Biochemist: The target is a eukaryotic cyclin-dependent kinases regulatory subunit, and the site is a patch of beta strands with their adjoining loops. The binder is a nanobody, and numbering runs sequentially along each chain.

The target sequence is MPSQQIQYSEKYYDDTYEYRHVILPPDIAKLLPKNRLLSEAEWRGLGVQQSRGWVHYAIHRPEPNILLFRRPKQTDTQQTQNNIVSKQQQSQEQRPVDVLP

The starting binder is QVQLQESGGGLVQAGGSLRLSCAASGTILKDYKVGWYRQAPGKERELVAGILPLGIRLYADSVKSRFTISRDNAKNTVYLQMNSLKPEDTAVYYCAAQRLSSLNYRYWGQGTQVTVSS

Modelled complex:
């Protein structure tokens, strides 16, 4: 069959969450359960490859081949652990910068 | 065919406010990602604000807290409320829209001029 790839959006952010959506090709999208959110095991089983922490949080009904993901944002105030021996923690700026034509 | 019409631009003093409107025909904007872009003379077009299906709102850092994007589904219209305007906000503002399944914006308005005097 011709290769049709899973497409990944750039990440985008509000004050609370980091977001991404995934565009499934038709041959994968027909395997989706109707009208329910997927577990991590389920969307990994479809071939979606992304780091941990992503939650399939909503359904875009006009285009059900879209998987909508979000995860909590990491803040620049990096006091997640009281670790005296901590290595350099580097803040990463990740902003929704370019959803461009 | 989708068509977008911007309005609400004009001349305003620094510190003032304007509201831009992007009215659509040929589709229902609530199902689209909609972005406001601006282009100043001699500069590349840049994203200012966006609104996605399900209501997620995005802002460029330069306008965060001053600009608010919103949508009125009954009027099929997206708005950009621009407060605390600065001379640096002077540009032509464009409305753009696309389905979430496409990574590129396909539909563009004609643009509306915003001029902020010092």
């Amino acid at each position: 069959m011709p290769s049709q790839q899973i497409q990944y959006s750039e990440k985008y952010y509000d004050d609370t969450y980091e977001y991404r959506h995934v565009i499934l090709p038709p041959d994968i999208a027909k395997l989706l359960p109707k009208n329910r959110l997927l577990s991590e095991a389920e969307w990994r089983g479809l071939g979606v490859q992304q780091s941990r922490g992503w939650v399939h949080y909503a359904i875009h009904r006009p285009e059900p081949n879209i998987l909508l993901f979000r995860r909590p944002k990491q803040t620049d105030t990096q006091q997640t652990q009281n670790n005296i021996v901590s290595k350099q923690q580097q803040s990463q700026e990740q902003r929704p910068v370019d959803v461009l034509p | 065919q989708v068509q977008l019409q911007e309005s609400g631009g004009g001349l305003v003093q620094a510190g003032g406010s304007l509201r831009l409107s992007c009215a659509a025909s040929g589709t229902i904007l609530k199902d689209y990602k909609v972005g406001w872009y601006r282009q100043a003379p001699g500069k590349e077009r840049e994203l200012v604000a966006g609104i996605l299906p399900l209501g997620i709102r995005l802002y460029a850092d330069s306008v965060k807290s001053r600009f608010t994007i919103s949508r009125d589904n009954a009027k099929n219209t997206v708005y950009l409320q621009m407060n605390s305007l600065k001379p640096e906000d002077t540009a032509v503002y464009y409305c753009a829209a696309q389905r979430l399944s496409s990574l590129n914006y396909r539909y563009w308005g004609q643009g509306t001029q915003v001029t902020v005097s010092s």

Structural biologist: Every structure and binding effect I describe is computed, not measured. At the start, the binder's CDR1 touches target Pro62, while CDR2 lies against target Tyr12, Tyr19 and His60. CDR3 reaches around target His21, Glu63 and Ile66, and also meets the target's C-terminal tail.

Biochemist: Does p.Tyr105Ile, in CDR3, favour binding or disfavour it?

Structural biologist: It favours predicted binding, so this candidate becomes the reference, the design we build on and compare against. Binder Tyr105 rests against Val99 and Leu100 in the target's tail, whereas isoleucine finds no stable partner and the pose shifts. Losing contacts does not itself explain the gain.

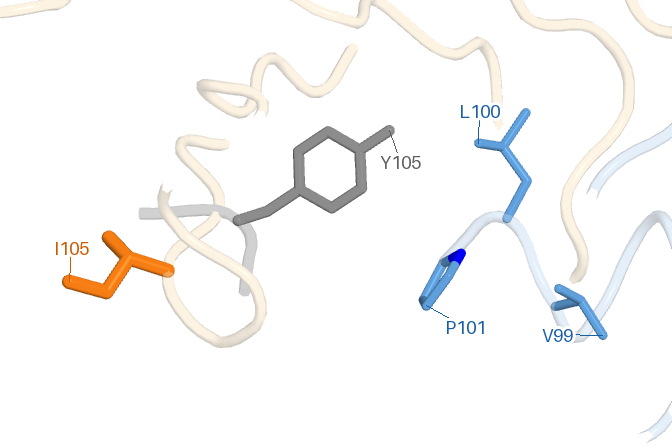
Replacement p.Tyr105Ile near target Val99, Leu100 and Pro101, with the old side chain gray, the new one orange and target residues blue. Throughout, dashed lines are the polar contacts of just the one model drawn; the discussion ignores those that don't recur across predictions.

Biochemist: Does p.Leu100Gln, also in CDR3, hurt binding?

Structural biologist: Yes, severely, in the prediction. Binder Leu100 nestles against target His21 and His60, with backbone hydrogen bonds to target His21 and Glu63. With glutamine, no reliable pose emerges. A polar amide probably suits this spot poorly.

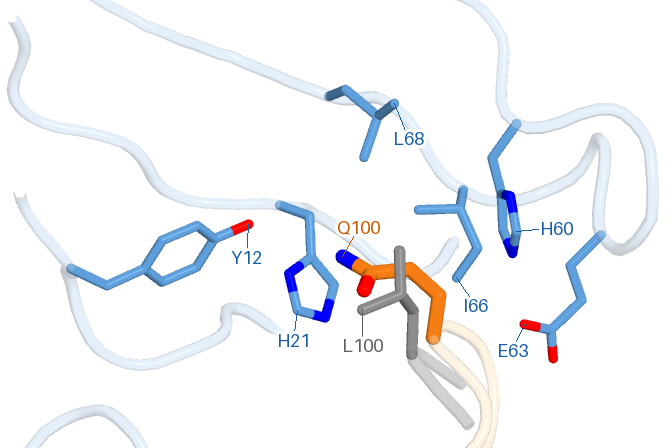
Replacement p.Leu100Gln overlaid on the reference pose, near target His21, His60 and Glu63.

Biochemist: How should p.Leu100His rank against the reference?

Structural biologist: Far below it in predicted binding. The binder again cannot be placed with confidence, so there are no new contacts to interpret. A flat, polar ring may be unable to fit against the target histidines as leucine does.

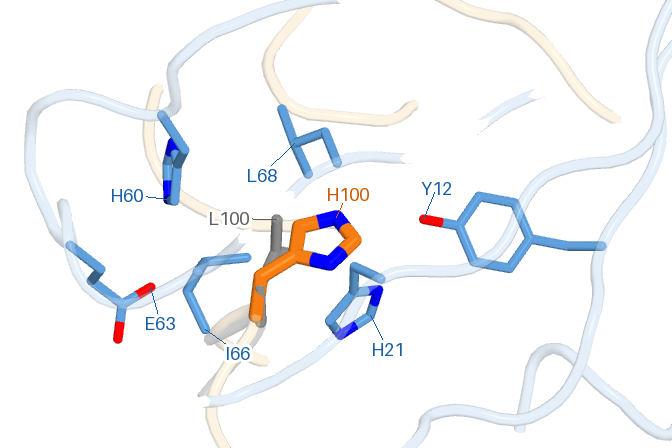
Replacement p.Leu100His overlaid on the reference pose, near target His21, His60 and Ile66.

Biochemist: Is p.Pro53Tyr, in CDR2, favourable or unfavourable?

Structural biologist: Unfavourable for modelled binding. Binder Pro53 lies against target His60; tyrosine keeps that contact and also reaches target Leu68. The extra reach may not compensate for losing proline's compact shape or its restraint on the loop.

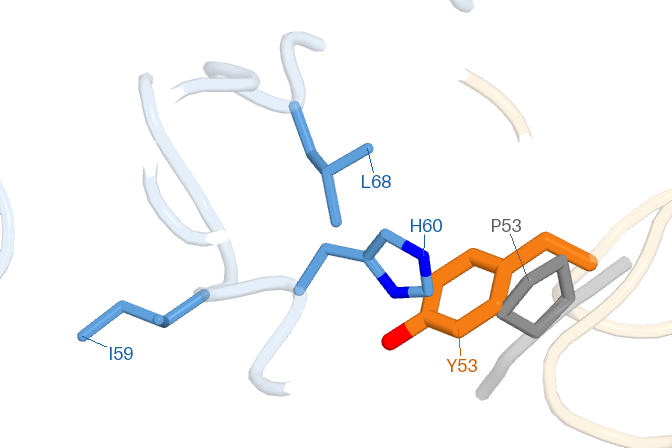
Replacement p.Pro53Tyr beside target Ile59, His60 and Leu68.

Biochemist: Does p.Asp31Met, in CDR1, weaken binding?

Structural biologist: Yes, it is predicted to. Both aspartate and methionine touch target Pro62, so the contacts leave the loss unexplained.

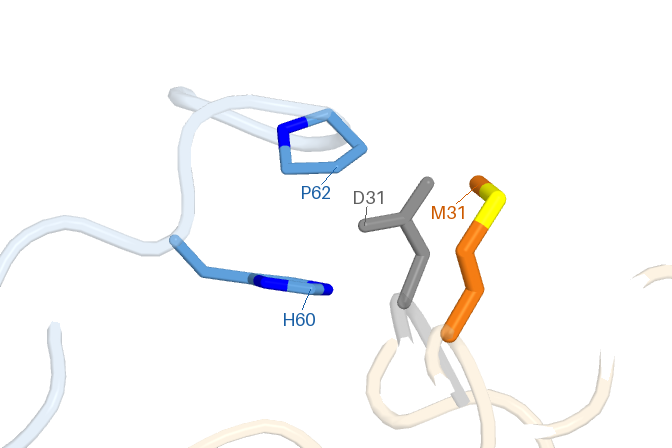
Replacement p.Asp31Met beside target His60 and Pro62.

Biochemist: Where does p.Ser101Asn, in CDR3, rank?

Structural biologist: Below the reference in computed binding. Binder Ser101 hydrogen-bonds to target Glu63. Asparagine instead leans against target Glu63 and Ile66 and bonds to target Asn65, while binder Leu103 picks up target Gln7. I infer that the small hydroxyl's bond to the carboxylate is worth more than these additions.

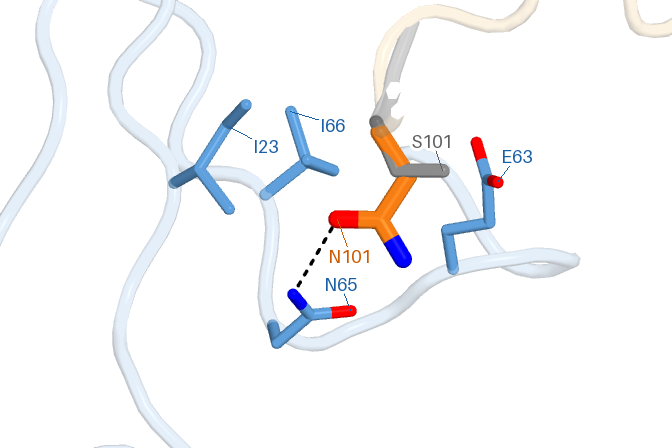
Replacement p.Ser101Asn among target Glu63, Asn65 and Ile66.

Biochemist: Does p.Pro53Arg help binding or hinder it?

Structural biologist: It greatly hinders predicted binding. Where proline sits against target His60, the arginine candidate has no dependable pose. A long, charged side chain may be hard to accommodate there, and the loop may also lose rigidity.

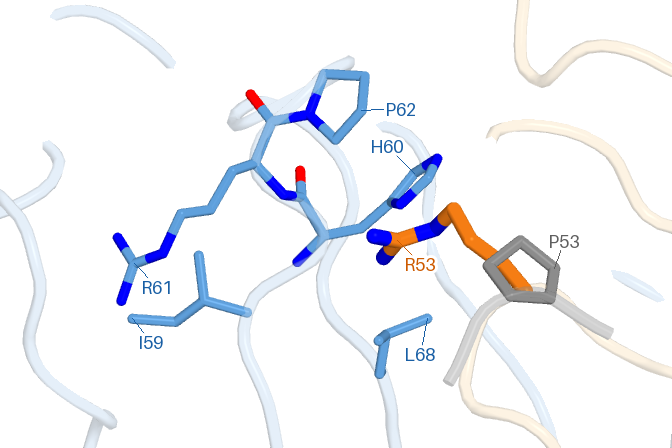
Replacement p.Pro53Arg overlaid on the reference pose, near target His60, Arg61 and Pro62.

Biochemist: Does p.Ser101Pro harm binding?

Structural biologist: Yes, the predicted loss is large, and the binder's placement becomes uncertain. Proline lacks the hydroxyl that bonds to target Glu63. It also removes a backbone NH and restricts the loop's shape, and any of these could contribute.

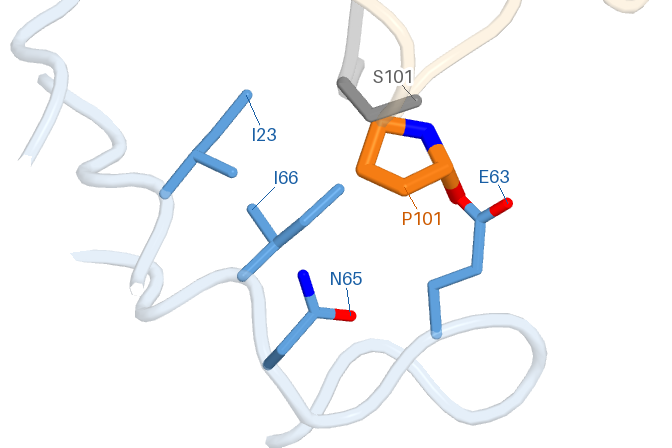
Replacement p.Ser101Pro near target Glu63, Asn65 and Ile66.

Biochemist: How does p.Asp31Ile compare with the reference?

Structural biologist: About level in predicted binding, so aspartate stays. Isoleucine preserves the contact with target Pro62, the pose shifts, and binder Leu103 meets target Gln7, all without a clear net benefit.

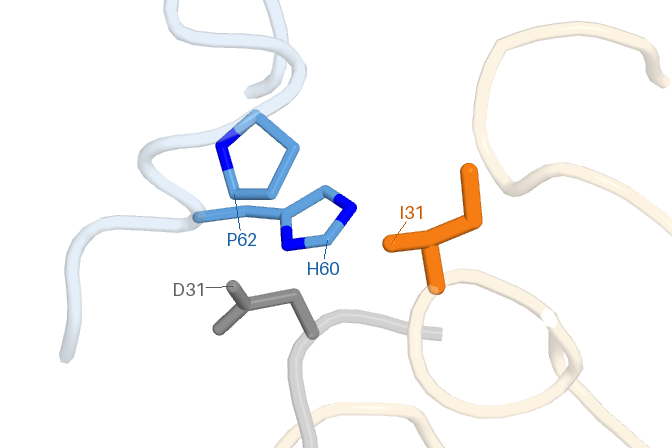
Replacement p.Asp31Ile beside target His60 and Pro62.

Biochemist: Does p.Leu52Tyr, in CDR2, favour binding or disfavour it?

Structural biologist: It favours modelled binding and joins Ile105 in the new reference. Leucine and tyrosine both lie against target Tyr12. With the partner unchanged, a plausible explanation is that an aromatic ring offers that tyrosine a broader, better-matched surface.

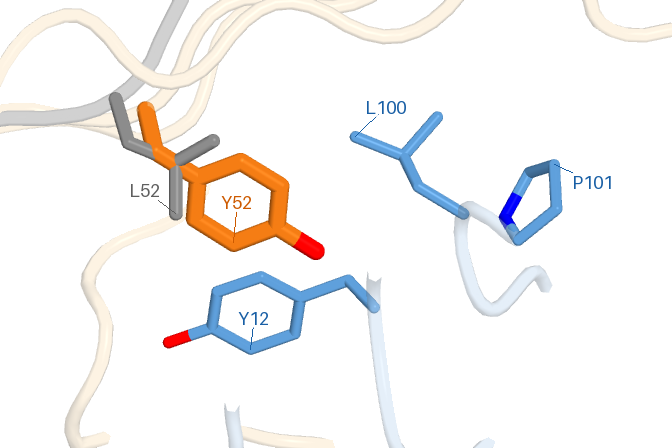
Replacement p.Leu52Tyr with target Tyr12, Leu100 and Pro101.

Biochemist: Does p.Ser101Arg hurt binding?

Structural biologist: Yes, binding is expected to weaken. Serine's hydrogen bond to target Glu63 gives way to a backbone bond and packing against the same residue. The pose moves, and binder Tyr52 gains a hydrogen bond to target Glu10. Despite its positive charge, the new arginine shows no salt bridge with Glu63, so a short hydroxyl may simply have the better geometry.

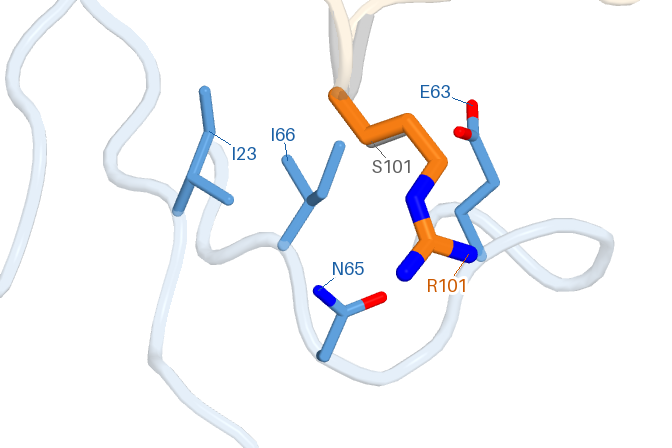
Replacement p.Ser101Arg near target Ile23, Glu63 and Ile66.

Biochemist: How should p.Leu100Gly be ranked?

Structural biologist: Far below the reference in predicted binding, with no trustworthy pose. In the reference, binder Leu100 fits against target His21, His60 and Ile66. Glycine could in principle keep the backbone hydrogen bonds, but it has no side chain to fill that space and probably loosens the loop.

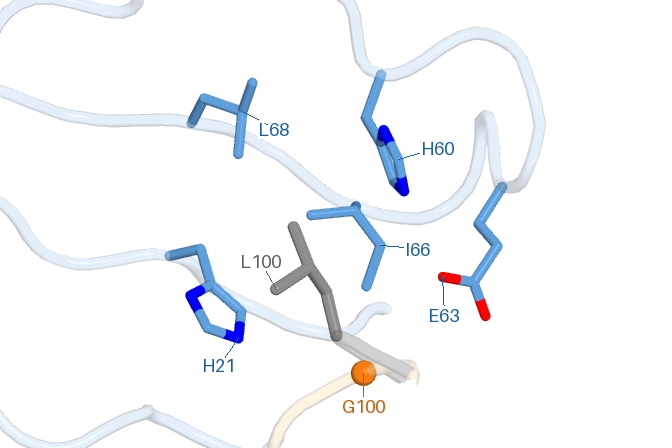
Replacement p.Leu100Gly overlaid on the reference pose, near target His21, His60 and Ile66.

Biochemist: Does p.Leu58Thr, in CDR2, work for binding or against it?

Structural biologist: For it, by the prediction, so the reference now carries Thr58 with Tyr52 and Ile105. Leucine only grazes target Tyr12 and Tyr13; threonine brushes Tyr13 alone, and the pose adjusts. A smaller, more polar residue may suit this edge of the interface, though such faint contacts cannot establish the cause.

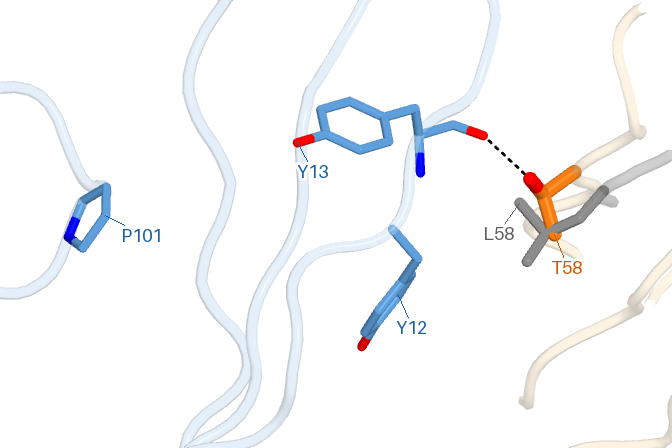
Replacement p.Leu58Thr near target Tyr12, Tyr13 and Pro101.

Biochemist: Does p.Asp31Tyr impair binding?

Structural biologist: No, computed binding is essentially unchanged, and the reference keeps aspartate. Tyrosine touches target Pro62 just as aspartate does, and its ring finds no additional partner.

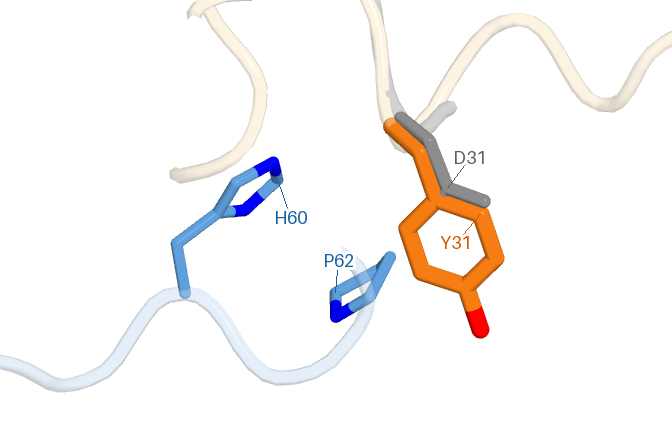
Replacement p.Asp31Tyr beside target His60 and Pro62.

Biochemist: Where does p.Pro53Lys stand against the reference?

Structural biologist: Far below it in modelled binding. Lysine still reaches target His60, but the binder sits differently. Together with tyrosine and arginine, this suggests that the position prefers compact, rigid proline and tolerates long, positively charged side chains especially poorly.

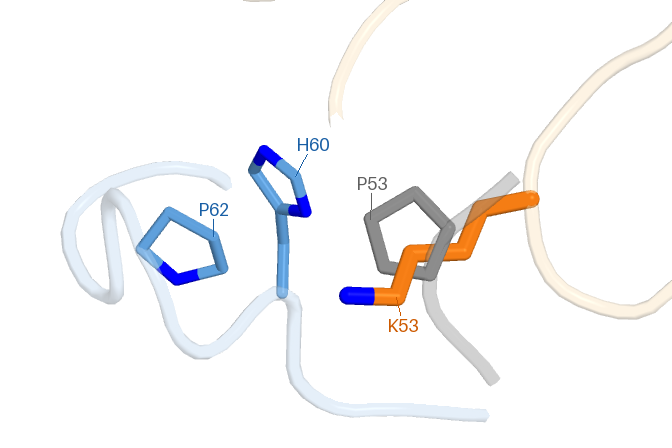
Replacement p.Pro53Lys beside target His60 and Pro62.

Biochemist: Does p.Leu100Ile favour binding or disfavour it?

Structural biologist: It disfavours predicted binding. Isoleucine retains the backbone bond to target His21 and the packing against target His21, His60 and Ile66, and binder Ser101 now touches Ile66 too. Those contacts do not account for the loss. Branching closer to the backbone may make the fit less comfortable.

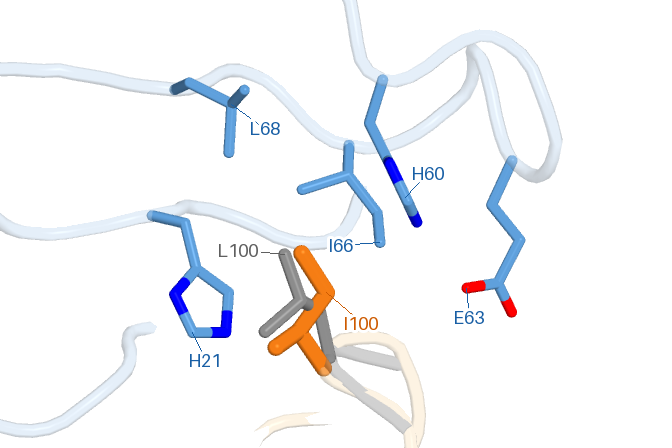
Replacement p.Leu100Ile among target His21, His60 and Ile66.

Biochemist: Which candidate is best overall?

Structural biologist: The one carrying p.Leu52Tyr + p.Leu58Thr + p.Tyr105Ile. Its predicted binding is far better than the starting binder's, and its interface is modelled with confidence.

Its sequence is QVQLQESGGGLVQAGGSLRLSCAASGTILKDYKVGWYRQAPGKERELVAGIYPLGIRTYADSVKSRFTISRDNAKNTVYLQMNSLKPEDTAVYYCAAQRLSSLNIRYWGQGTQVTVSS

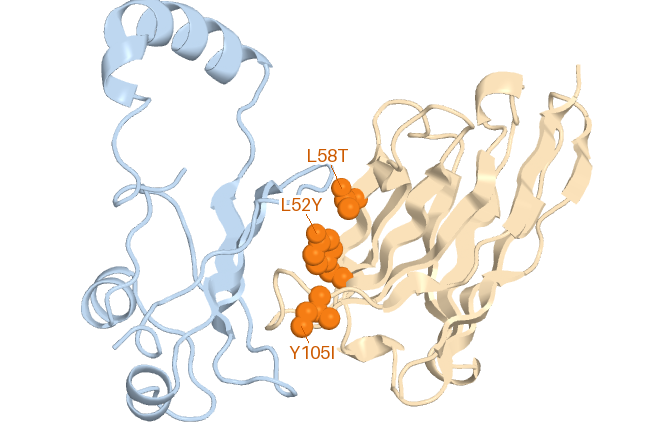
The whole final complex, with the target pale blue, the binder pale orange and the side chains of binder Tyr52, Thr58 and Ile105 as orange spheres.

Biochemist: So what does this target want from a binder?

Structural biologist: The predictions favour leucine at binder position 100, fitted against target His21, His60 and Ile66, and a small hydroxyl at 101 to bond with target Glu63. In CDR2, they favour proline at 53 against target His60 and aromatic tyrosine at 52 against target Tyr12.

Other contacts complete the modelled interface, although no replacement tests them. Binder Ile56 meets target Tyr12 and Tyr19, binder Arg99 forms a salt bridge with target Glu63, and binder Leu103 lies against target Gln7, Ser9 and Ile23.

At the binder's margins, the predictions prefer threonine to leucine at 58 and isoleucine to tyrosine at 105, while 31 accepts aspartate, isoleucine or tyrosine but does worse with methionine. They argue most strongly against glutamine, histidine or glycine at 100, long positive side chains at 53, and proline at 101. Even isoleucine at 100 falls short in predicted binding, as do the larger residues that add contacts at 53 and 101.